Tuning a minibinder against a DUF1843 protein

A tyrosine on a helix of the target, a DUF1843 domain-containing protein from Methylobacteriaceae, stands out as the only aromatic residue in a site of aliphatic, polar and charged side chains. The binder is a helical miniprotein of 94 residues. All structures and binding effects here are computed estimates, untested by experiment.

Target sequence: MRGYEGNAQVMADVATVIEQAQREGRDLATALRIARVTLAYVSGPEPEPDQARALEALDQQLRALSD

Starting binder: SLSKEERKKEFKELVKELFPNAPEKAIEIIVDIFDKLAKKNSPDVIKDVEEAEKELIEALKNFGIPEEYVKARFSLIKPFVIRGLEAKVEAKLA

Predicted complex (target, then binder):
Amino acid sequence: MRGYEGNAQVMADVATVIEQAQREGRDLATALRIARVTLAYVSGPEPEPDQARALEALDQQLRALSD
Amino acid sequence: SLSKEERKKEFKELVKELFPNAPEKAIEIIVDIFDKLAKKNSPDVIKDVEEAEKELIEALKNFGIPEEYVKARFSLIKPFVIRGLEAKVEAKLA
């Protein structure tokens, strides 16, 4: 299991958005950015531990696509 | 970390991308609905999110944006809104 397995719910939701984005012709980076910006906004300046872990996982995925 | 205003600006840009034909007034209404939702701190997150969706549909109807379009766009962000709010509620109860 990956380092953010404790937030499996967020990653399952990311997978769902990725599938929907692919049906609409959106690329993976856009789907991940949608997730990242939305979660950051809802979480606020001091995210809870689970929110912070999910934001870090999304950042890692976005960085991986840039490489 | 980003200030409250900077996070709101970033989210507003995302909303513009999700609703590219919406006028600025509609974009502000959408952002305001989400800002109110994020501040609620209610234990029934699903109910709050469903009410916010209904409010969004009704408000955007005045701008000629179809209900089906609003639902489709909201579905892209809805899971992350729910999970973000649930984490806040869980932390509060713990």

At the start, the binder's first helix lays Phe11 and Leu14 across target Ile34, Val37, Thr38 and Tyr41, while its fourth helix sets Phe80 against target Val14, Val17 and Ala35. Each step is made on the best design so far and compared with it.

Step 1. Is predicted binding gained or reduced with L76V?

Result: Neither; it is about the same. Leu76, on the binder's fourth helix, rests against target Gln20. The valine variant cannot be placed reliably, so its contacts offer no explanation. Leucine stays.

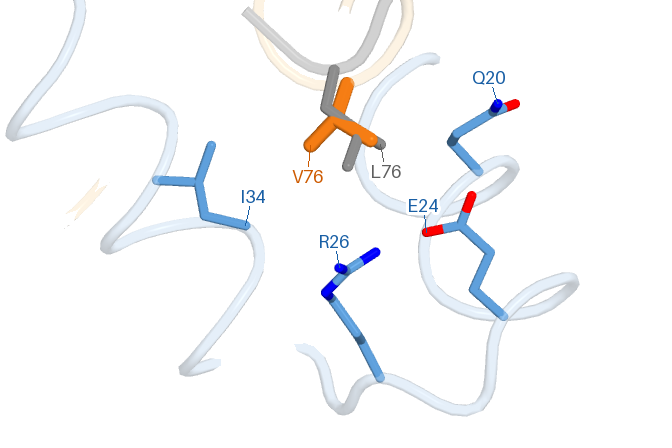
L76V near target Gln20, Glu24 and Ile34, with the old side chain gray, the new one orange and target residues blue. Dashes in these pictures mark polar contacts in a single prediction; only those that persist from model to model count as bonds in the text.

Step 2. Which tag fits the prediction for R7Y+A91Y: better, worse or tie?

Result: Tie. Binder Tyr7 covers target Gly44 and Pro45, as arginine does. Near the binder's far end, Tyr91 keeps alanine's contact with target Glu48 and adds Pro49. The rings seem mostly to repeat existing contacts, and neither is kept.

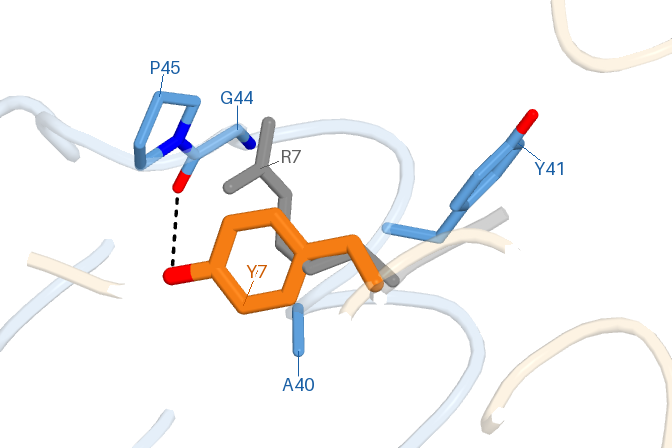
R7Y beside target Ala40, Tyr41, Gly44 and Pro45.

Step 3. Say we engineer R83Y+K88F into the binder. Gain, loss or no real change in predicted binding?

Result: Loss. On the fourth helix, binder Arg83 forms a salt bridge with target Asp13, and binder Lys88 hydrogen-bonds to the backbone of target Val42. Giving up these polar links may be the cost, though the variant's placement is too uncertain to tell. The pair is dropped.

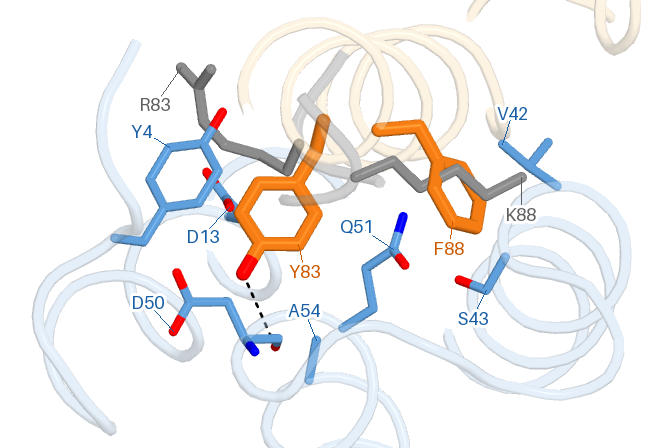
R83Y+K88F with target Asp13, Val42, Ser43 and Gln51.

Step 4. Does R73A+S75D leave modeled binding unchanged?

Result: Yes, essentially. Binder Arg73 pairs with target Glu24 but also sits near the positive Arg26, so alanine removes an attraction and a repulsion that may cancel. Binder Ser75 only grazes target Gln20, and aspartate finds no lasting partner. The starting design stands.

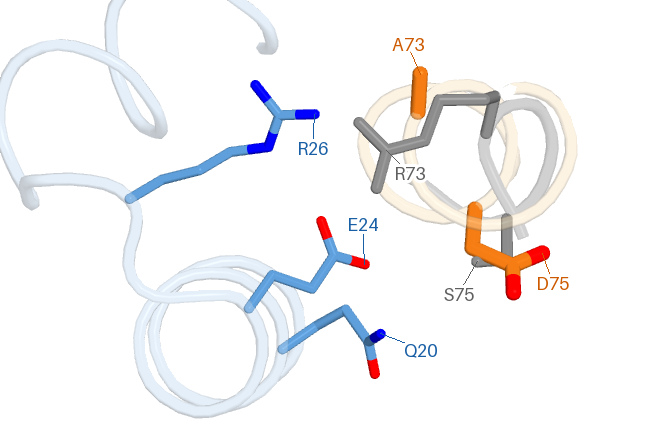
R73A+S75D near target Gln20, Glu24 and Arg26.

Step 5. Going by predicted binding, would we regret ordering V31L+L76N?

Result: Not really; it is about unchanged. Binder position 31, on the second helix, skims target Tyr41 with either side chain. Binder Asn76 trades packing on target Gln20 for a hydrogen bond to Arg26, possibly an even exchange. Neither mutation is kept.

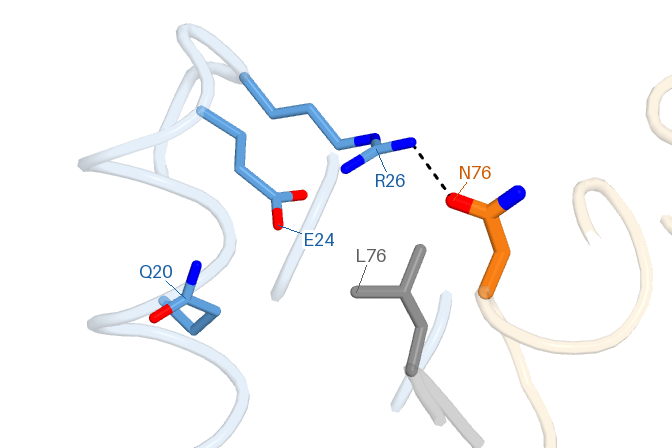
L76N with target Gln20, Glu24 and Arg26.

Step 6. Is computed binding gained or reduced with R7M+F80E?

Result: Neither; it holds about level. Binder Met7 still lies against target Gly44 and Pro45. Binder Glu80 keeps target Ala35 and Thr38, but loses the ring's contacts with Val14 and Val17 and brings a negative charge near Asp13. That looks unfavorable, so the contacts do not explain the tie. Both mutations are set aside.

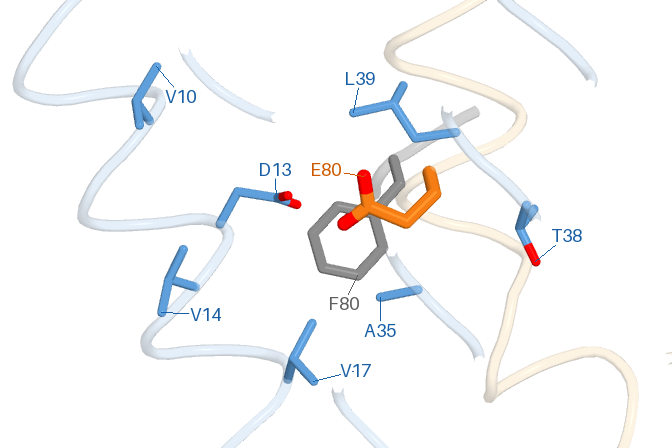
F80E among target Asp13, Val14, Val17, Ala35 and Thr38.

Step 7. Is the R73Y variant predicted to be better, worse or tied?

Result: Better, by a wide margin. In place of arginine's mixed encounters with target Glu24 and Arg26, binder Tyr73 leans on target Ile34 and hydrogen-bonds to Thr38. Binder Leu18, Val31 and Phe34 also gain packing. Since removing arginine in step 4 gives only a tie, the gain probably comes from what tyrosine adds. R73Y is carried forward.

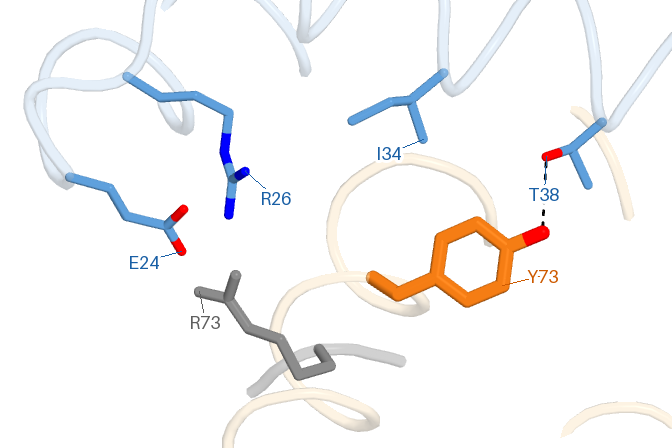
R73Y with target Glu24, Arg26, Ile34 and Thr38.

Step 8. Say we put K8Y into the binder. Is a gain, a loss or no real change in binding expected?

Result: No real change. Lys8, on the binder's first helix, lies along target Tyr41, whereas tyrosine hardly reaches it. This contact appears to matter little, and lysine stays.

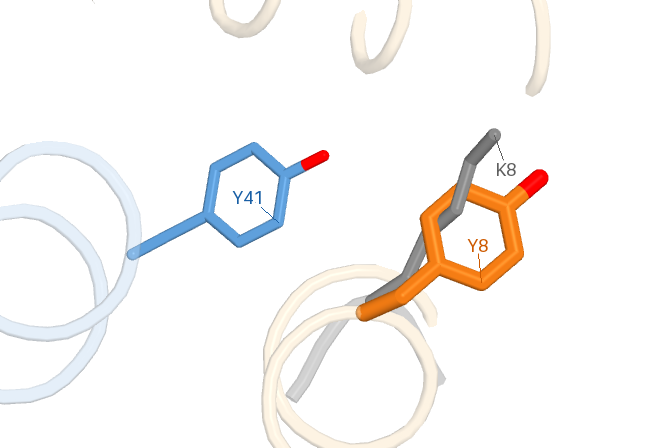
K8Y beside target Tyr41.

Step 9. Does K8A+F80Y leave predicted binding unchanged?

Result: No, it goes down. Binder Tyr80 keeps phenylalanine's neighbors and adds a hydrogen bond to the backbone of target Val14. Binder Ala8 scarcely meets target Tyr41, which also loses its contacts with binder Val31 and Asp35. Either a hydroxyl in a greasy pocket or a looser hold on Tyr41 could be responsible. The pair is dropped.

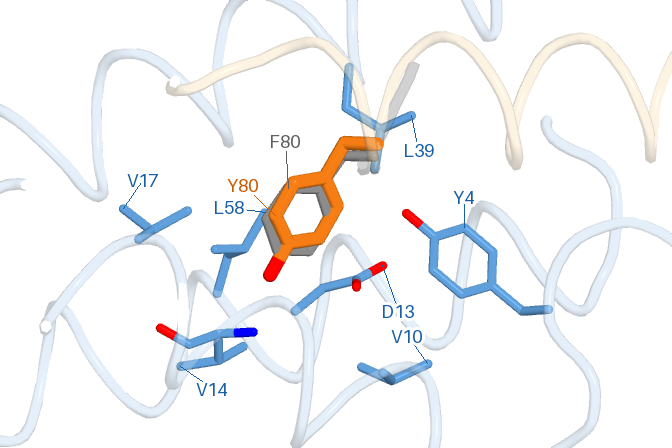
F80Y among target Asp13, Val14, Val17, Leu39 and Leu58.

Step 10. Is D35G+G84I an order we would regret, judging by modeled binding?

Result: No, it improves. Binder Ile84 keeps glycine's backbone hydrogen bond to target Gln51 and adds packing against Leu39, Val42 and Ser43, plausibly filling an empty space. Binder Gly35 gives up aspartate's hydrogen bond to target Tyr41, which now bonds to the backbone of binder Val31. Binder Tyr73 loses target Ile34 and Thr38. This step cannot divide the credit, and both mutations are carried forward.

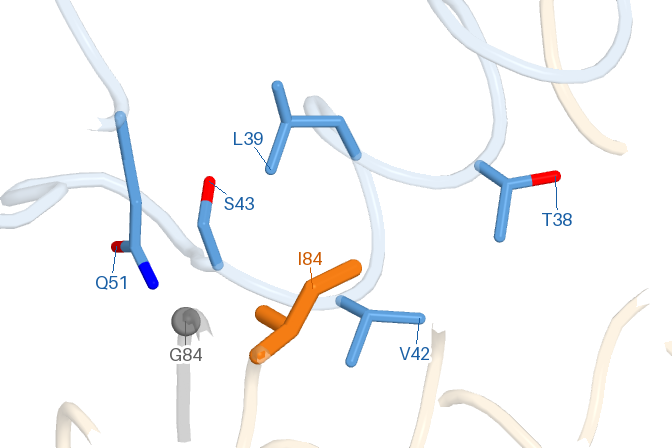
G84I with target Leu39, Val42, Ser43 and Gln51.

Step 11. Is binding expected to be gained or reduced with R7Y+L76F?

Result: Reduced, sharply. Binder Tyr7 still touches target Ala40 but lacks arginine's hydrogen bond to that backbone and its reach to Gly44 and Pro45. Binder Phe76 keeps target Gln20 and Ile34 while exchanging Ala21 for Val17. The lost bond or the bulkier ring at 76 may be to blame, and neither mutation is kept.

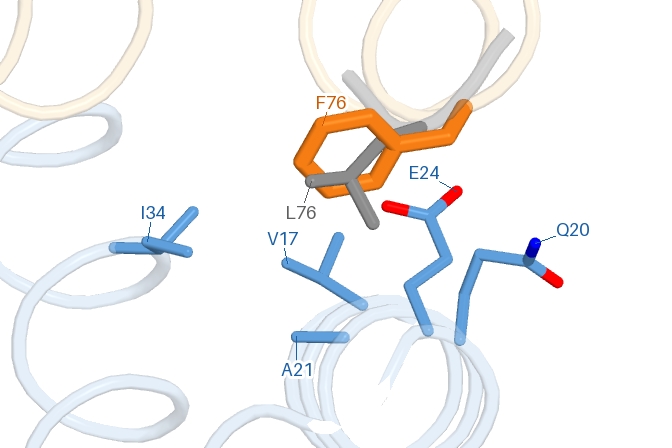
L76F near target Val17, Gln20, Ala21 and Ile34.

Step 12. How does the prediction tag F80L: better, worse or tie?

Result: Worse. Binder Leu80 retains target Asp13, Val17 and Ala35 but misses Val14, Thr38 and Leu39. Although hydrophobic, leucine seems too small to span the pocket in this design. Phenylalanine stays.

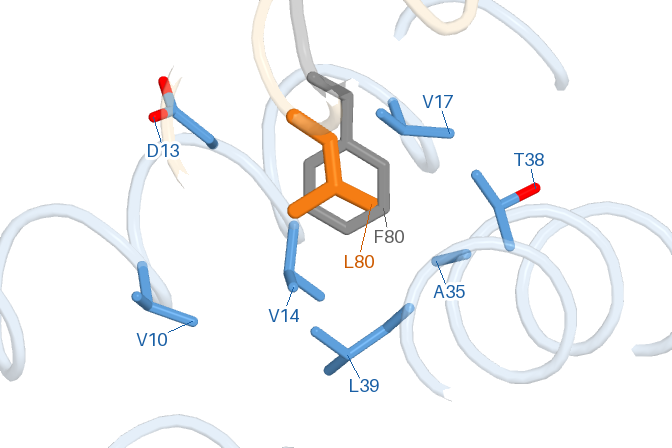
F80L among target Val14, Val17, Ala35, Thr38 and Leu39.

Step 13. Say we build in I77V+F80L. Gain, loss or no real change in computed binding?

Result: Loss. Binder Val77 settles against target Thr38, which isoleucine only brushes, but binder Leu80 again misses target Val14, Thr38 and Leu39. The outcome resembles F80L alone, suggesting that leucine is the problem and valine does not rescue it. The pair is dropped.

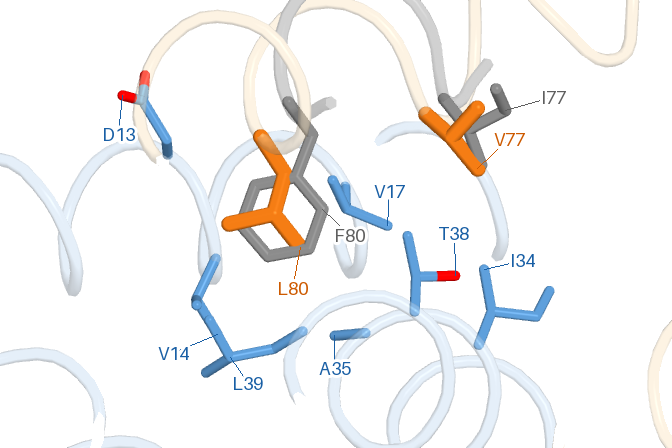
I77V+F80L with target Val17, Ile34, Ala35 and Thr38.

Step 14. Does I84V leave expected binding unchanged?

Result: No, it falls steeply. Binder Val84 touches target Leu39 and Gln51 and keeps the backbone hydrogen bond, but no longer reaches Val42 or Ser43. Binder Val81 also parts from target Val42. Only a methylene group is removed, so isoleucine's reach appears important, and it stays.

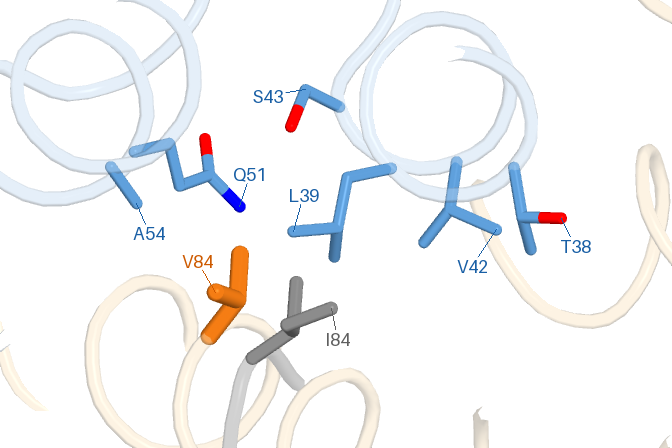
I84V beside target Leu39, Val42, Ser43 and Gln51.

Step 15. Would the binding prediction make us regret ordering I84G+A91S?

Result: Probably; it is far worse. Binder Gly84 retains only its backbone bond to target Gln51, while binder Ser91 turns packing on target Glu48 into a hydrogen bond. Given step 14, the missing isoleucine is the likelier cause. Neither mutation is kept.

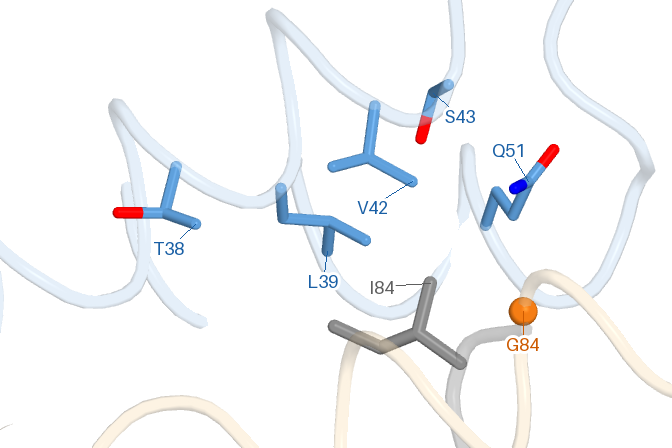
I84G with target Leu39, Val42, Ser43 and Gln51.

Step 16. Is modeled binding gained or reduced with F34I+I77V?

Result: Gained. On the binder's second helix, Ile34 rests on target Tyr41 as phenylalanine does, and binder Val77 turns a glancing contact with target Thr38 into packing. Binder Tyr69 and Ser75 gain hydrogen bonds to target Arg26 and Glu24, respectively. The smaller side chains may let the fourth helix seat differently, though neither is tested alone. Both are carried forward.

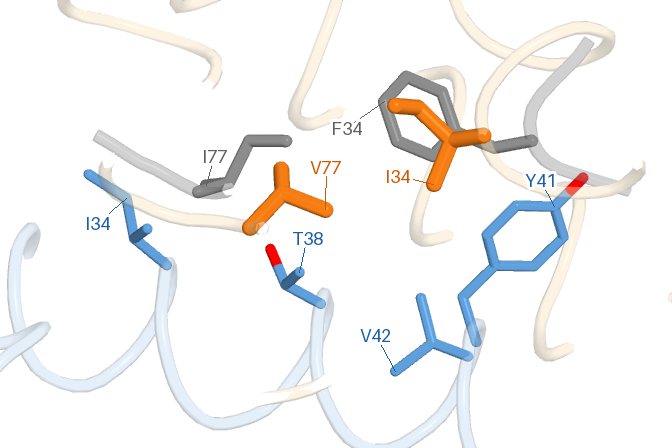
Binder mutations F34I+I77V with target Ile34, Thr38, Tyr41 and Val42.

Step 17. Better, worse or tie: which is predicted for R83F?

Result: Worse, by a lot. Binder Arg83 hydrogen-bonds to target Gln9 and pairs with Asp13. Phenylalanine touches target Gly6, Gln9, Val10 and Asp50 but can make neither polar link, and its packing is apparently a poor substitute. Arginine stays.

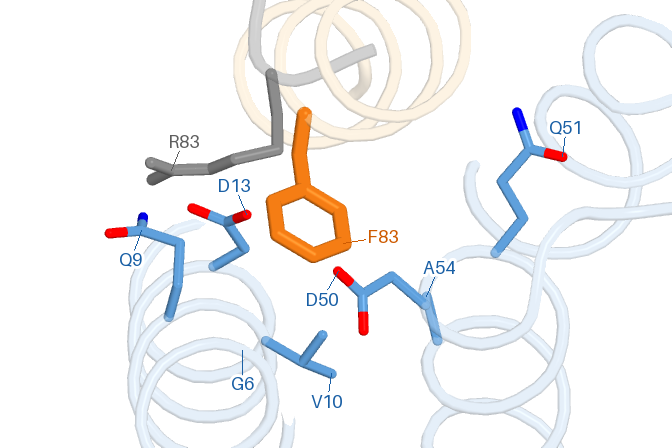
R83F near target Gly6, Gln9, Val10, Asp13 and Asp50.

Step 18. Say we introduce E17G. Gain, loss or no real change in predicted binding?

Result: A large loss. Glu17, on the binder's first helix, forms a salt bridge with target Arg33. Glycine makes no lasting contact, and the binder shifts on the target. The bridge may hold it in register, though glycine could also weaken the helix. Glutamate stays.

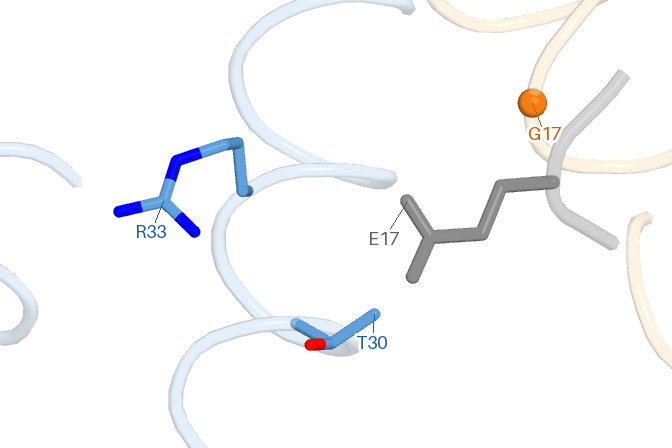
E17G beside target Thr30 and Arg33.

Step 19. Does F80H+R83T leave computed binding unchanged?

Result: No, it drops a long way. Binder His80 hydrogen-bonds to the backbone of target Asp13 but loses Val14, Ala35 and Thr38. Binder Thr83 replaces the salt bridge to target Asp13 with a hydrogen bond and lets go of Gln9. Both mutations may contribute, and neither is kept.

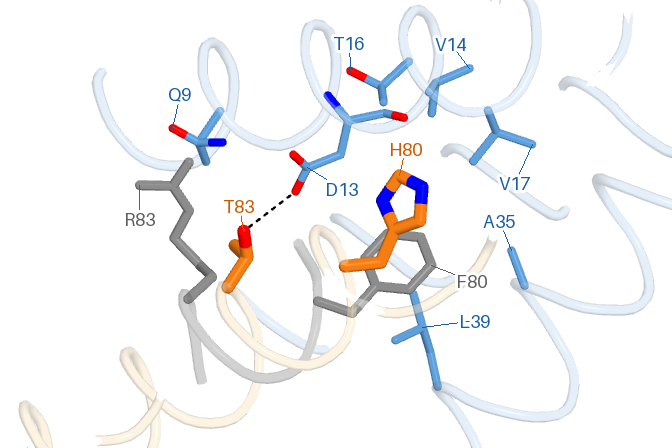
F80H+R83T among target Gln9, Asp13, Val14, Val17 and Leu39.

The best design overall carries F34I+D35G+R73Y+I77V+G84I. It is predicted to bind far better than the start, with a confidently modeled interface.

Final binder: SLSKEERKKEFKELVKELFPNAPEKAIEIIVDIIGKLAKKNSPDVIKDVEEAEKELIEALKNFGIPEEYVKAYFSLVKPFVIRILEAKVEAKLA

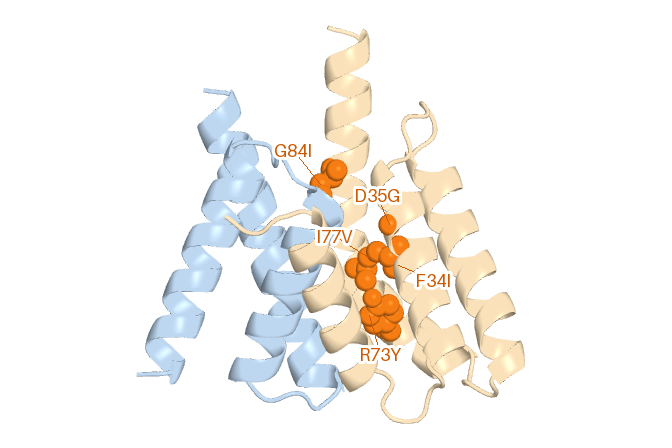
The final complex, with the target pale blue, the binder pale orange and side chains that differ from the start as orange spheres.

The predictions favor a binder whose fourth helix fits closely against the target's hydrophobic surface. That means isoleucine at binder position 84, long enough to reach target Val42 and Ser43, and phenylalanine at 80, spanning target Val14, Val17, Ala35 and Leu39. Tyrosine at binder position 73 brings a large predicted gain, although its first contacts do not persist. Binder Ile34 and Val77 are favored as a pair, while binder Phe11 and Leu14, never varied, cover the patch around target Val37.

They also favor charged partners at the edges: binder Glu17 for target Arg33, and binder Arg83 for target Asp13 and Gln9. They argue against removing either charge, shortening binder Ile84 or putting leucine at 80. Polar rings at 80 fare poorly too, though only in paired mutations, and an early variant with glutamate there ties, so that position's needs may depend on the rest of the design.